# Designing a minibinder against a DUF86 domain-containing protein

The binder covers a largely helical surface of a DUF86 domain-containing protein from the TACK group, where charged side chains mingle with leucines, an isoleucine and two tyrosines. All structures and binding effects here are predicted by computation, not measured.

Target sequence: MNRRMRYLDKLRHIDKRISNIRRWLPELGDEKTKLAIYKAFQEIVEAIFDIIAMKLVDLRIPPKDNYANLEELERRGMMEGSLLDTLREANGLRNRLVHSYNTLSDEIALKSIELLLPKLERVREVMEGWI

Starting binder, 94 residues: MESEFQRFLRELAELDDPEEVLRRAREYLARVSGELRGFRSSRSGIGEAAREEIDAAFILQGASRTLDPEALREFLRQMRRSLRREARRFERAQ

The two are predicted to dock like this:
């Protein structure tokens, strides 16, 4: 059961961090809260792509980079195109946030997180069905 | 040297009609999404692109699907300014 427990732990983490961002975005007024939002977003995206990699391993498909793994999901019809686009967008933003001198302006980053968040919740629901 | 993506951002930022900005952004991103996917899936060194521009293109894709035309125009201006500031920071760090 370690495999299933790892899936469930990651899904719970995603839920927690989505809930955190939903509370923190309207209350954003300082740098500490901003950085917490960025970190929570990074953790959501990382957990999602960890689950995707684990699912591919279960299907005996060697996982690659995040963008390539999404192409494999698309080829297999495992996720609808709009959600795959959401994950490409989220991966792009996560990569920019991690790279300190390539960070987009805070206004762009925060707006992108706001727009992505409800769609990432939909992705989480789809992945729950994979268990 | 100006990349195709940077030229695209400049050209869109110069348009006056917000609906034309949205239309052109959607057309460009639809055309290049297959090319970006090919780059990442290629086994050769040909077709590799700067990771930063790939990441930024997908961020713009999300904005273009969601924002109204006027908000998208402002988003494009801010993205372009951000990329220019990034370049200047590299130069000053020399």
């Amino acid at each position: 059961m370690n495999r299933r427990m790892r899936y469930l732990d990651k899904l719970r983490h995603i839920d927690k961090r989505i809930s955190n961002i939903r509370r923190w975005l309207p209350e954003l007024g300082d740098e500490k809260t901003k950085l917490a939002i960025y970190k929570a977003f990074q953790e959501i995206v990382e957990a999602i792509f960890d689950i995707i990699a684990m699912k591919l391993v279960d299907l005996r498909i060697p996982p690659k980079d995040n963008y390539a793994n999404l192409e494999e999901l698309e080829r297999r019809g495992m996720m609808e195109g709009s959600l795959l686009d959401t994950l490409r967008e989220a991966n792009g933003l996560r990569n920019r946030l991690v790279h300190s001198y390539n960070t987009l302006s805070d206004e762009i980053a925060l707006k992108s997180i706001e727009l992505l968040l409800p769609k990432l919740e939909r992705v989480r629901e789809v992945m729950e069905g994979w268990i | 040297m100006e990349s195709e993506f940077q030229r695209f951002l400049r050209e869109l930022a110069e348009l006056d009609d917000p609906e034309e900005v949205l239309r052109r952004a959607r057309e460009y991103l639809a055309r290049v999404s297959g090319e970006l996917r090919g780059f990442r899936s290629s086994r050769s060194g040909i077709g590799e692109a700067a990771r930063e521009e790939i990441d930024a293109a997908f961020i713009l894709q999300g904005a273009s699907r969601t924002l109204d035309p006027e908000a998208l125009r402002e988003f494009l201006r801010q993205m372009r300014r951000s990329l220019r500031r990034e370049a200047r920071r590299f130069e000053r760090a020399q």

Each mutant is made from and compared with the parent sequence, the best design so far. Mutations are always in the binder, and the residues they contact belong to the target.

## Mutant 1

Problem: Gln61 hydrogen-bonds to target Glu89, and Met79 grazes Ile108. What does Gln61Ser/Met79Ile do?

Solution: It ranks far worse, with no reliable pose. Serine may be too short to reach Glu89, but either mutation could be responsible.

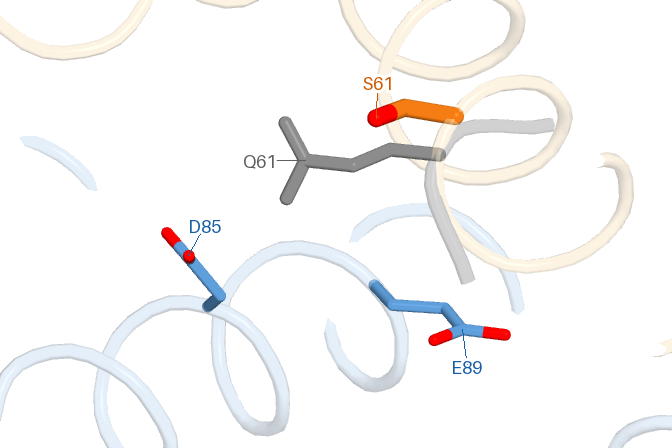
Gln61Ser near target Asp85 and Glu89, with the old side chain gray, the new one orange and target residues blue. The close-ups each come from a single predicted structure, whose polar contacts are dashed; some don't hold up in repeat predictions, and the text doesn't count them.

## Mutant 2

Problem: Ala56 has no steady contact, while Arg89 packs on target Tyr101 and hydrogen-bonds to its backbone. How does Ala56Tyr/Arg89Gln fare?

Solution: The pair is predicted to improve binding and becomes the parent sequence. Tyr56 lies against Arg96 and Leu104, and binder Asp55 gains a salt bridge with Arg96. Gln89 keeps only the packing, so the added ring is the likelier contributor.

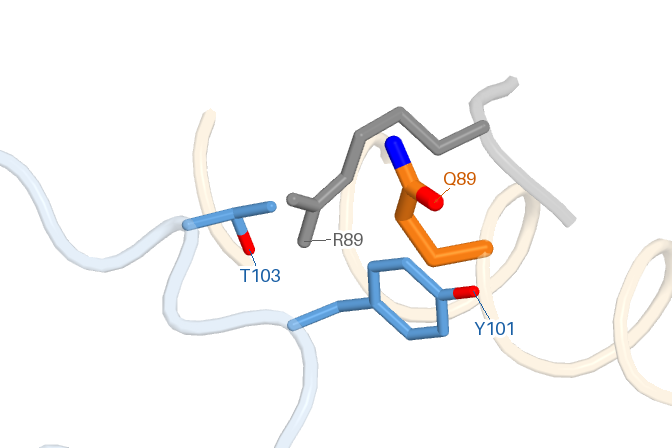
Arg89Gln beside target Tyr101 and Thr103.

## Mutant 3

Problem: Tyr56 rests on target Arg96 and Leu104, and Phe75 on Ile108. What follows from Tyr56Lys/Phe75Val?

Solution: The calculation strongly disfavors it and finds no dependable pose. Two packing rings disappear, and lysine might also repel Arg96.

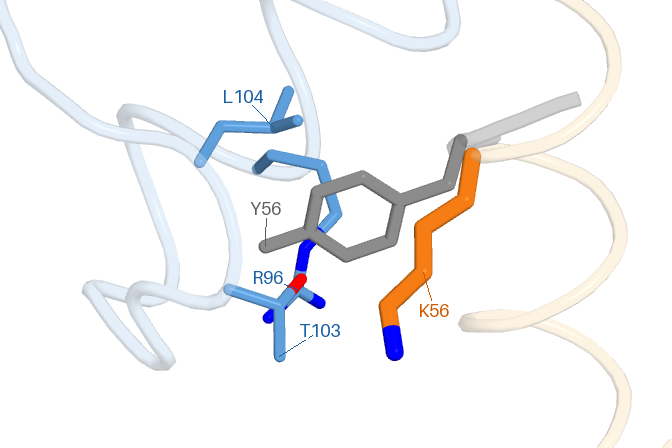
Tyr56Lys with target Arg96, Thr103 and Leu104.

## Mutant 4

Problem: Gln61Asn/Phe75Ile alters the partners of target Glu89 and Ile108. What happens?

Solution: Predicted binding diminishes sharply, again without a trustworthy pose. Both replacements keep similar chemistry but are shorter, suggesting that reach matters at one or both sites.

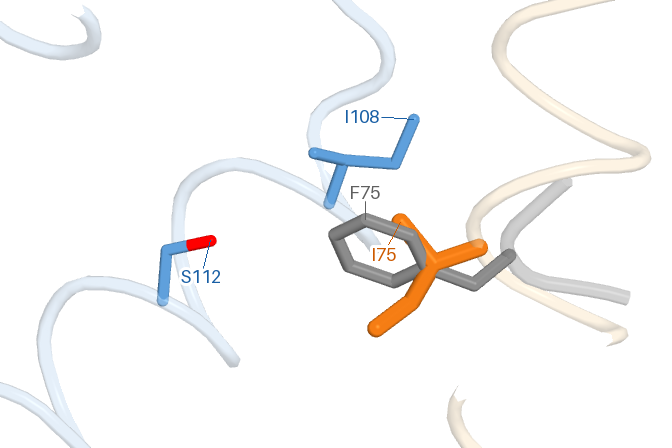
Phe75Ile near target Ile108 and Ser112.

## Mutant 5

Problem: Phe58 packs on target Tyr67 and Arg88, Gln78 on Ile108, and Gln89 on Tyr101. How does Phe58Tyr/Gln78Leu/Gln89Phe rank?

Solution: It ranks better, and all three are kept. Tyr58 holds the same partners, Leu78 contacts Glu107 and Ile108, and Phe89 brushes Asn102. Leucine plausibly suits the nonpolar Ile108, though no mutation is tested alone.

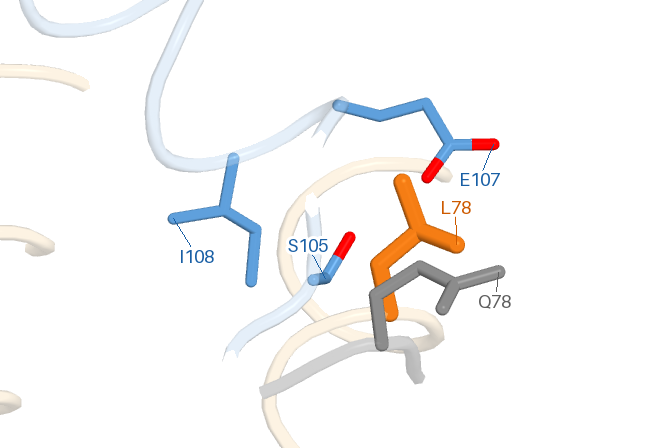
Gln78Leu beside target Ser105, Glu107 and Ile108.

## Mutant 6

Problem: Tyr58 lies on target Tyr67 and Arg88, and Phe89 just reaches Asn102. What is the effect of Tyr58His/Phe89Gln?

Solution: The mutant is inferior by the score. His58 retains both partners, and Gln89 meets Thr103. Smaller, more polar side chains may bury less surface.

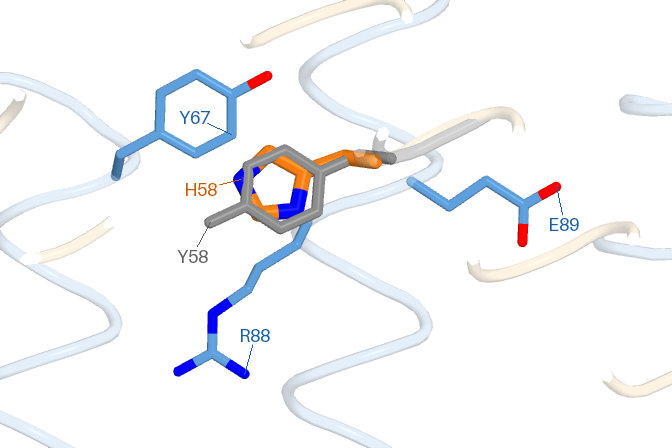
Tyr58His with target Tyr67, Arg88 and Glu89.

## Mutant 7

Problem: Neither Phe8, in the first helix, nor Glu74, in the fourth, steadily touches the target. Does Phe8Ala/Glu74Arg matter?

Solution: It is predicted to boost binding, and both carry forward. Arg74 forms a salt bridge with Glu107, while Ala8 stays out of contact. Placing a positive charge near that acid probably explains the gain.

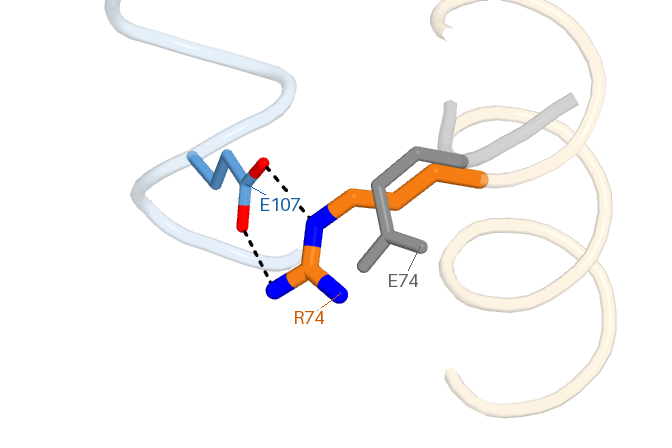
Glu74Arg and target Glu107.

## Mutant 8

Problem: Arg37 forms salt bridges with target Glu71 and Glu74, and Glu86 forms one with Arg96. How does Arg37Tyr/Glu86Gln compare?

Solution: It ranks much worse. Tyr37 only skims Glu71, and Gln86 has no lasting contact. Neutral side chains cannot supply these charge pairs, the likely cost.

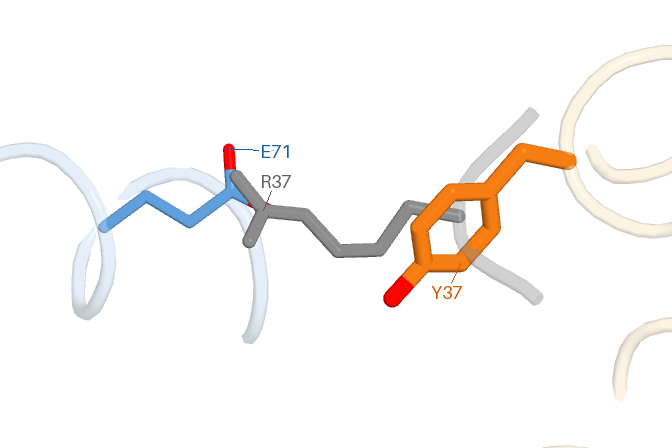
Arg37Tyr and target Glu71.

## Mutant 9

Problem: Arg40 and Ile54 both pack on target Tyr67. What does Arg40Ala/Ile54Val bring?

Solution: The calculation favors it, making it the parent sequence. Both smaller residues still touch Tyr67, while binder Ser41 reaches Ala68 and Arg43 reaches Tyr67. Less bulk may let the second helix settle closer.

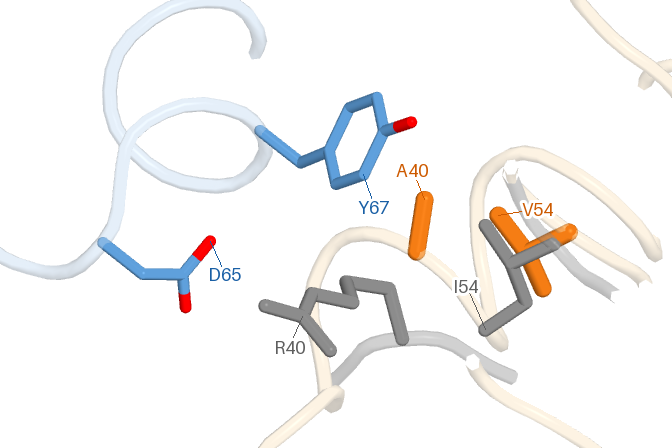
Arg40Ala/Ile54Val near target Asp65 and Tyr67.

## Mutant 10

Problem: In the current model, Ala40 packs on target Tyr67 and Phe89 on Tyr101. What comes of Ala40Arg/Phe89Gln?

Solution: The pair is predicted to impair binding. Arg40 merely grazes Asp65 and Ala68, the Ser41 and Arg43 contacts vanish, and Gln89 shifts to Thr103. Crowding at 40 or losing the ring at 89 could account for it.

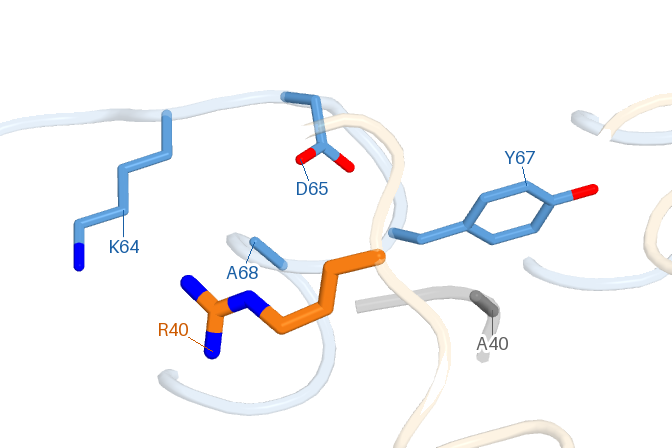
Ala40Arg among target Lys64, Asp65, Tyr67 and Ala68.

## Mutant 11

Problem: Arg51 now has no steady partner, whereas Phe89 has target Tyr101. How does Arg51Gln/Phe89Gln do?

Solution: It ranks worse. Gln51 lightly touches Tyr67, Gln89 hardly reaches Thr103, and binder Phe90 leaves His99. The recurring Phe89Gln suggests that this target loop prefers an aromatic partner.

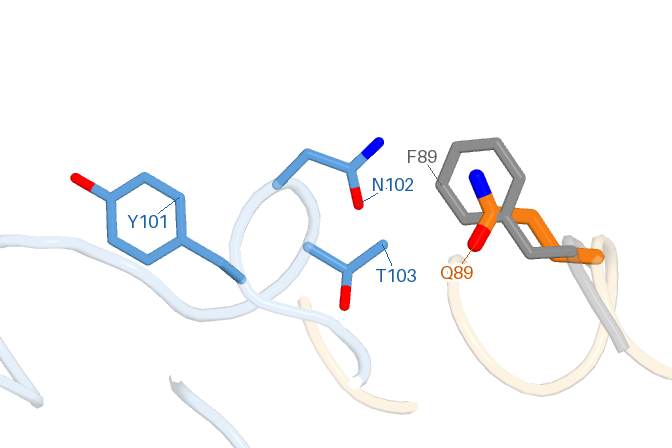
Phe89Gln beside target Tyr101, Asn102 and Thr103.

## Mutant 12

Problem: Ala40 meets target Tyr67, Ile59 packs on Gly92, Leu93 and Arg96, and Met79 brushes Ile108. What about Ala40Val/Ile59Val/Met79Arg?

Solution: This mutant is far inferior by the score, and the pose shifts. Val40 keeps Tyr67, but Val59 loses Arg96 and Arg79 finds no stable partner. Disturbed nonpolar packing is a plausible cause.

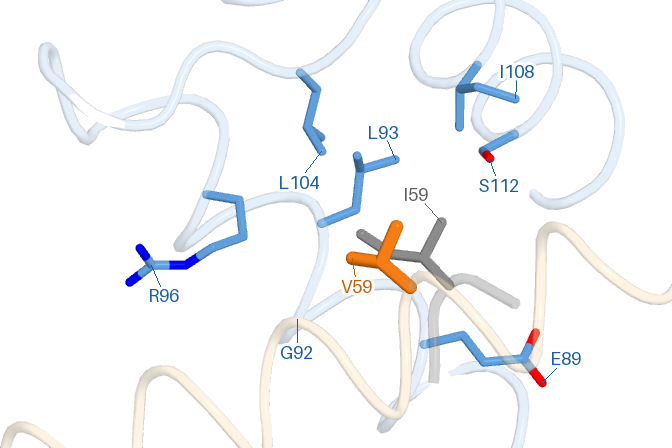
Ile59Val with nearby target residues including Gly92, Leu93 and Arg96.

## Mutant 13

Problem: Arg51 lacks a steady contact, and Glu52 packs on target Arg96. What does Arg51Gln/Glu52Ala change?

Solution: The ranking is about level, so the parent sequence stays. Gln51 remains free, and Ala52 still touches Arg96. Neither charge seems essential, which further implicates Phe89Gln in mutant 11.

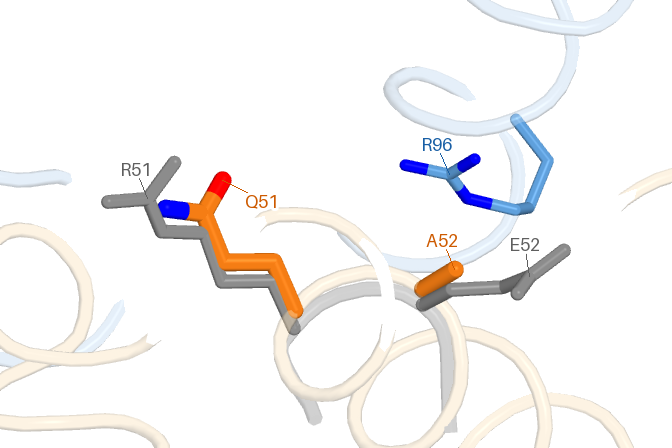
Arg51Gln/Glu52Ala near target Arg96.

## Mutant 14

Problem: Arg43 packs on target Tyr67 near the like-charged Arg96, which Glu52 touches. How is Arg43Gly/Glu52Ala judged?

Solution: Predicted binding is essentially unchanged, and neither mutation is kept. Gly43 skims Asp65, Ala52 skims Arg96, and binder Gln61 and Arg65 lose their bonds to Glu89. Relief from repulsion may offset these losses.

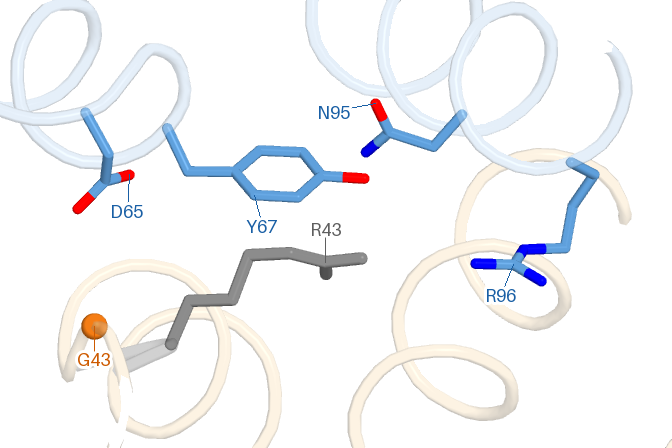
Arg43Gly with target Asp65, Tyr67, Asn95 and Arg96.

## Mutant 15

Problem: Tyr58 contacts target Tyr67 and Arg88, and Phe89 contacts Tyr101. What results from Tyr58Arg/Phe89Lys?

Solution: It is heavily disfavored by the calculation. Arg58 keeps its partners but brings positive charge beside Arg88, and Lys89 scarcely touches Tyr101. Repulsion and lost ring packing probably both contribute.

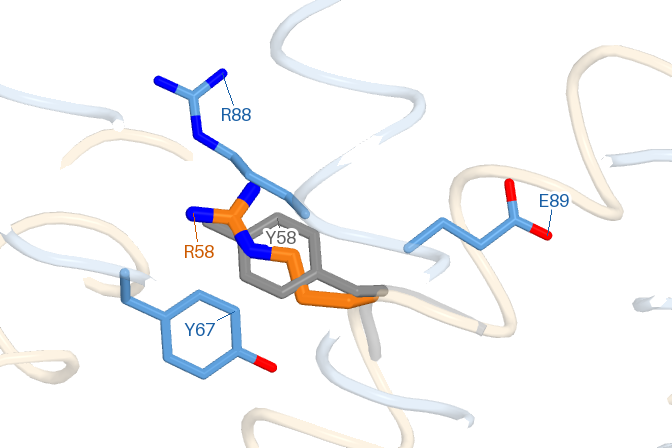
Tyr58Arg beside target Tyr67, Arg88 and Glu89.

## Mutant 16

Problem: Asp55 hydrogen-bonds to target Tyr67 and Asn95, Glu86 does so to Thr103, and both form salt bridges with Arg96. How does Asp55Asn/Glu86Trp perform?

Solution: Binding is predicted to be severely impaired, and no credible pose emerges. Arg96 likely needs at least one of these acids, though tryptophan's bulk could also interfere.

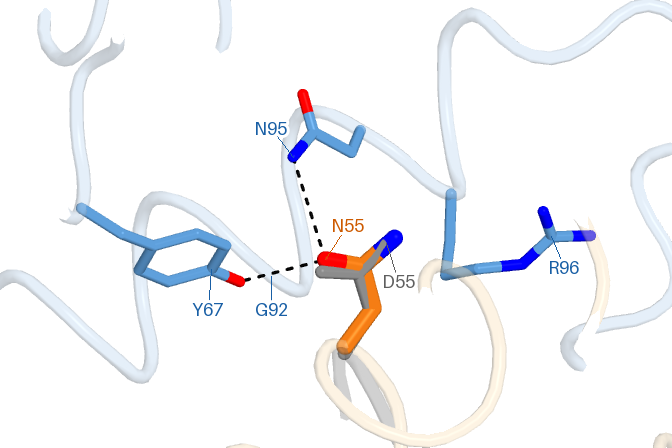
Asp55Asn among target Tyr67, Gly92, Asn95 and Arg96.

## Mutant 17

Problem: Arg65 forms salt bridges with target Asp85 and Glu89, while Leu67, in a loop, packs on Lys111 and Leu115. What does Arg65Asn/Leu67Gln yield?

Solution: It ranks far worse. Neither new residue holds a contact, presumably because asparagine is short and uncharged and glutamine suits the nonpolar patch poorly.

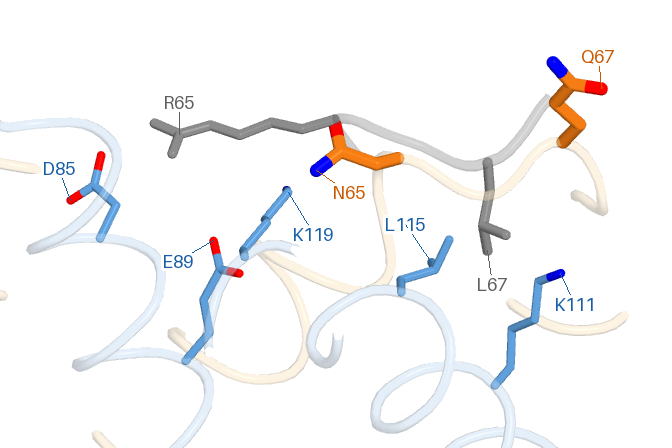
Arg65Asn/Leu67Gln with target Asp85, Glu89, Lys111, Leu115 and Lys119.

## Mutant 18

Problem: Ala40 sits against target Tyr67, and Leu78 against Glu107 and Ile108. Where does Ala40Leu/Leu78Phe lead?

Solution: Predicted binding diminishes greatly, and the pose moves. Leu40 still meets Tyr67, but Phe78 switches to Thr103, Leu104 and Ser105. Extra bulk at either site may displace the binder.

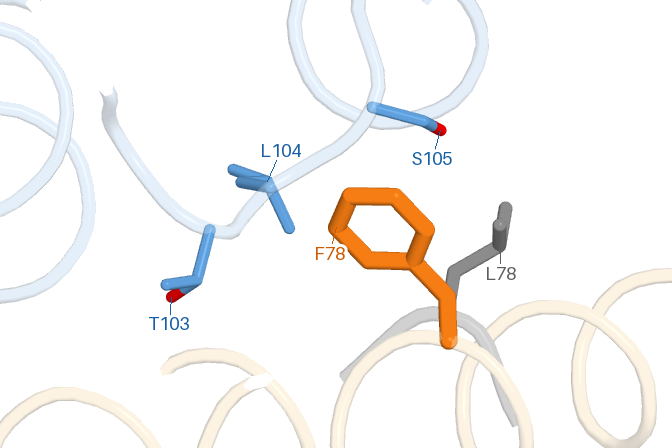
Ala40Leu/Leu78Phe shown at position 78, with target Thr103, Leu104 and Ser105.

## The final design and what the target wants

Mutant 9 is the best overall and ranks far better than the start, with a confidently predicted interface. It carries Phe8Ala/Arg40Ala/Ile54Val/Ala56Tyr/Phe58Tyr/Glu74Arg/Gln78Leu/Arg89Phe.

Final sequence: MESEFQRALRELAELDDPEEVLRRAREYLARVSGELRGFASSRSGIGEAAREEVDYAYILQGASRTLDPEALRRFLRLMRRSLRREARFFERAQ

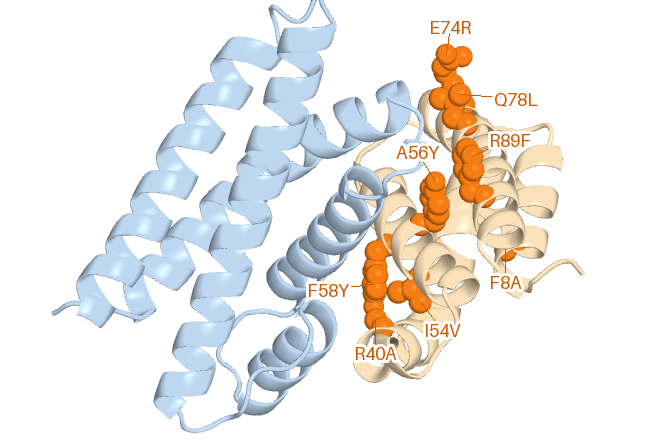
The final complex, with the target pale blue, the binder pale orange and side chains that differ from the start as orange spheres.

Because mutations come in groups, individual preferences are inferences. The predictions favor complementary charges: binder Asp55 and Glu86 around target Arg96, and arginines at 37, 65 and 74 facing target Glu71/Glu74, Asp85/Glu89 and Glu107, respectively.

They also favor binder rings at 56, 58, 75 and 89, against target Leu104, Tyr67, Ile108 and Tyr101, with Ile59, Leu67 and Leu78 supplying nonpolar packing. Small residues at binder positions 40 and 54 suit target Tyr67, while 43, 51 and 52 appear tolerant. The calculations argue against neutralizing the charge pairs, shortening Gln61 or Phe75, putting positive charge at 56 or 58, and adding bulk at 40 or 78.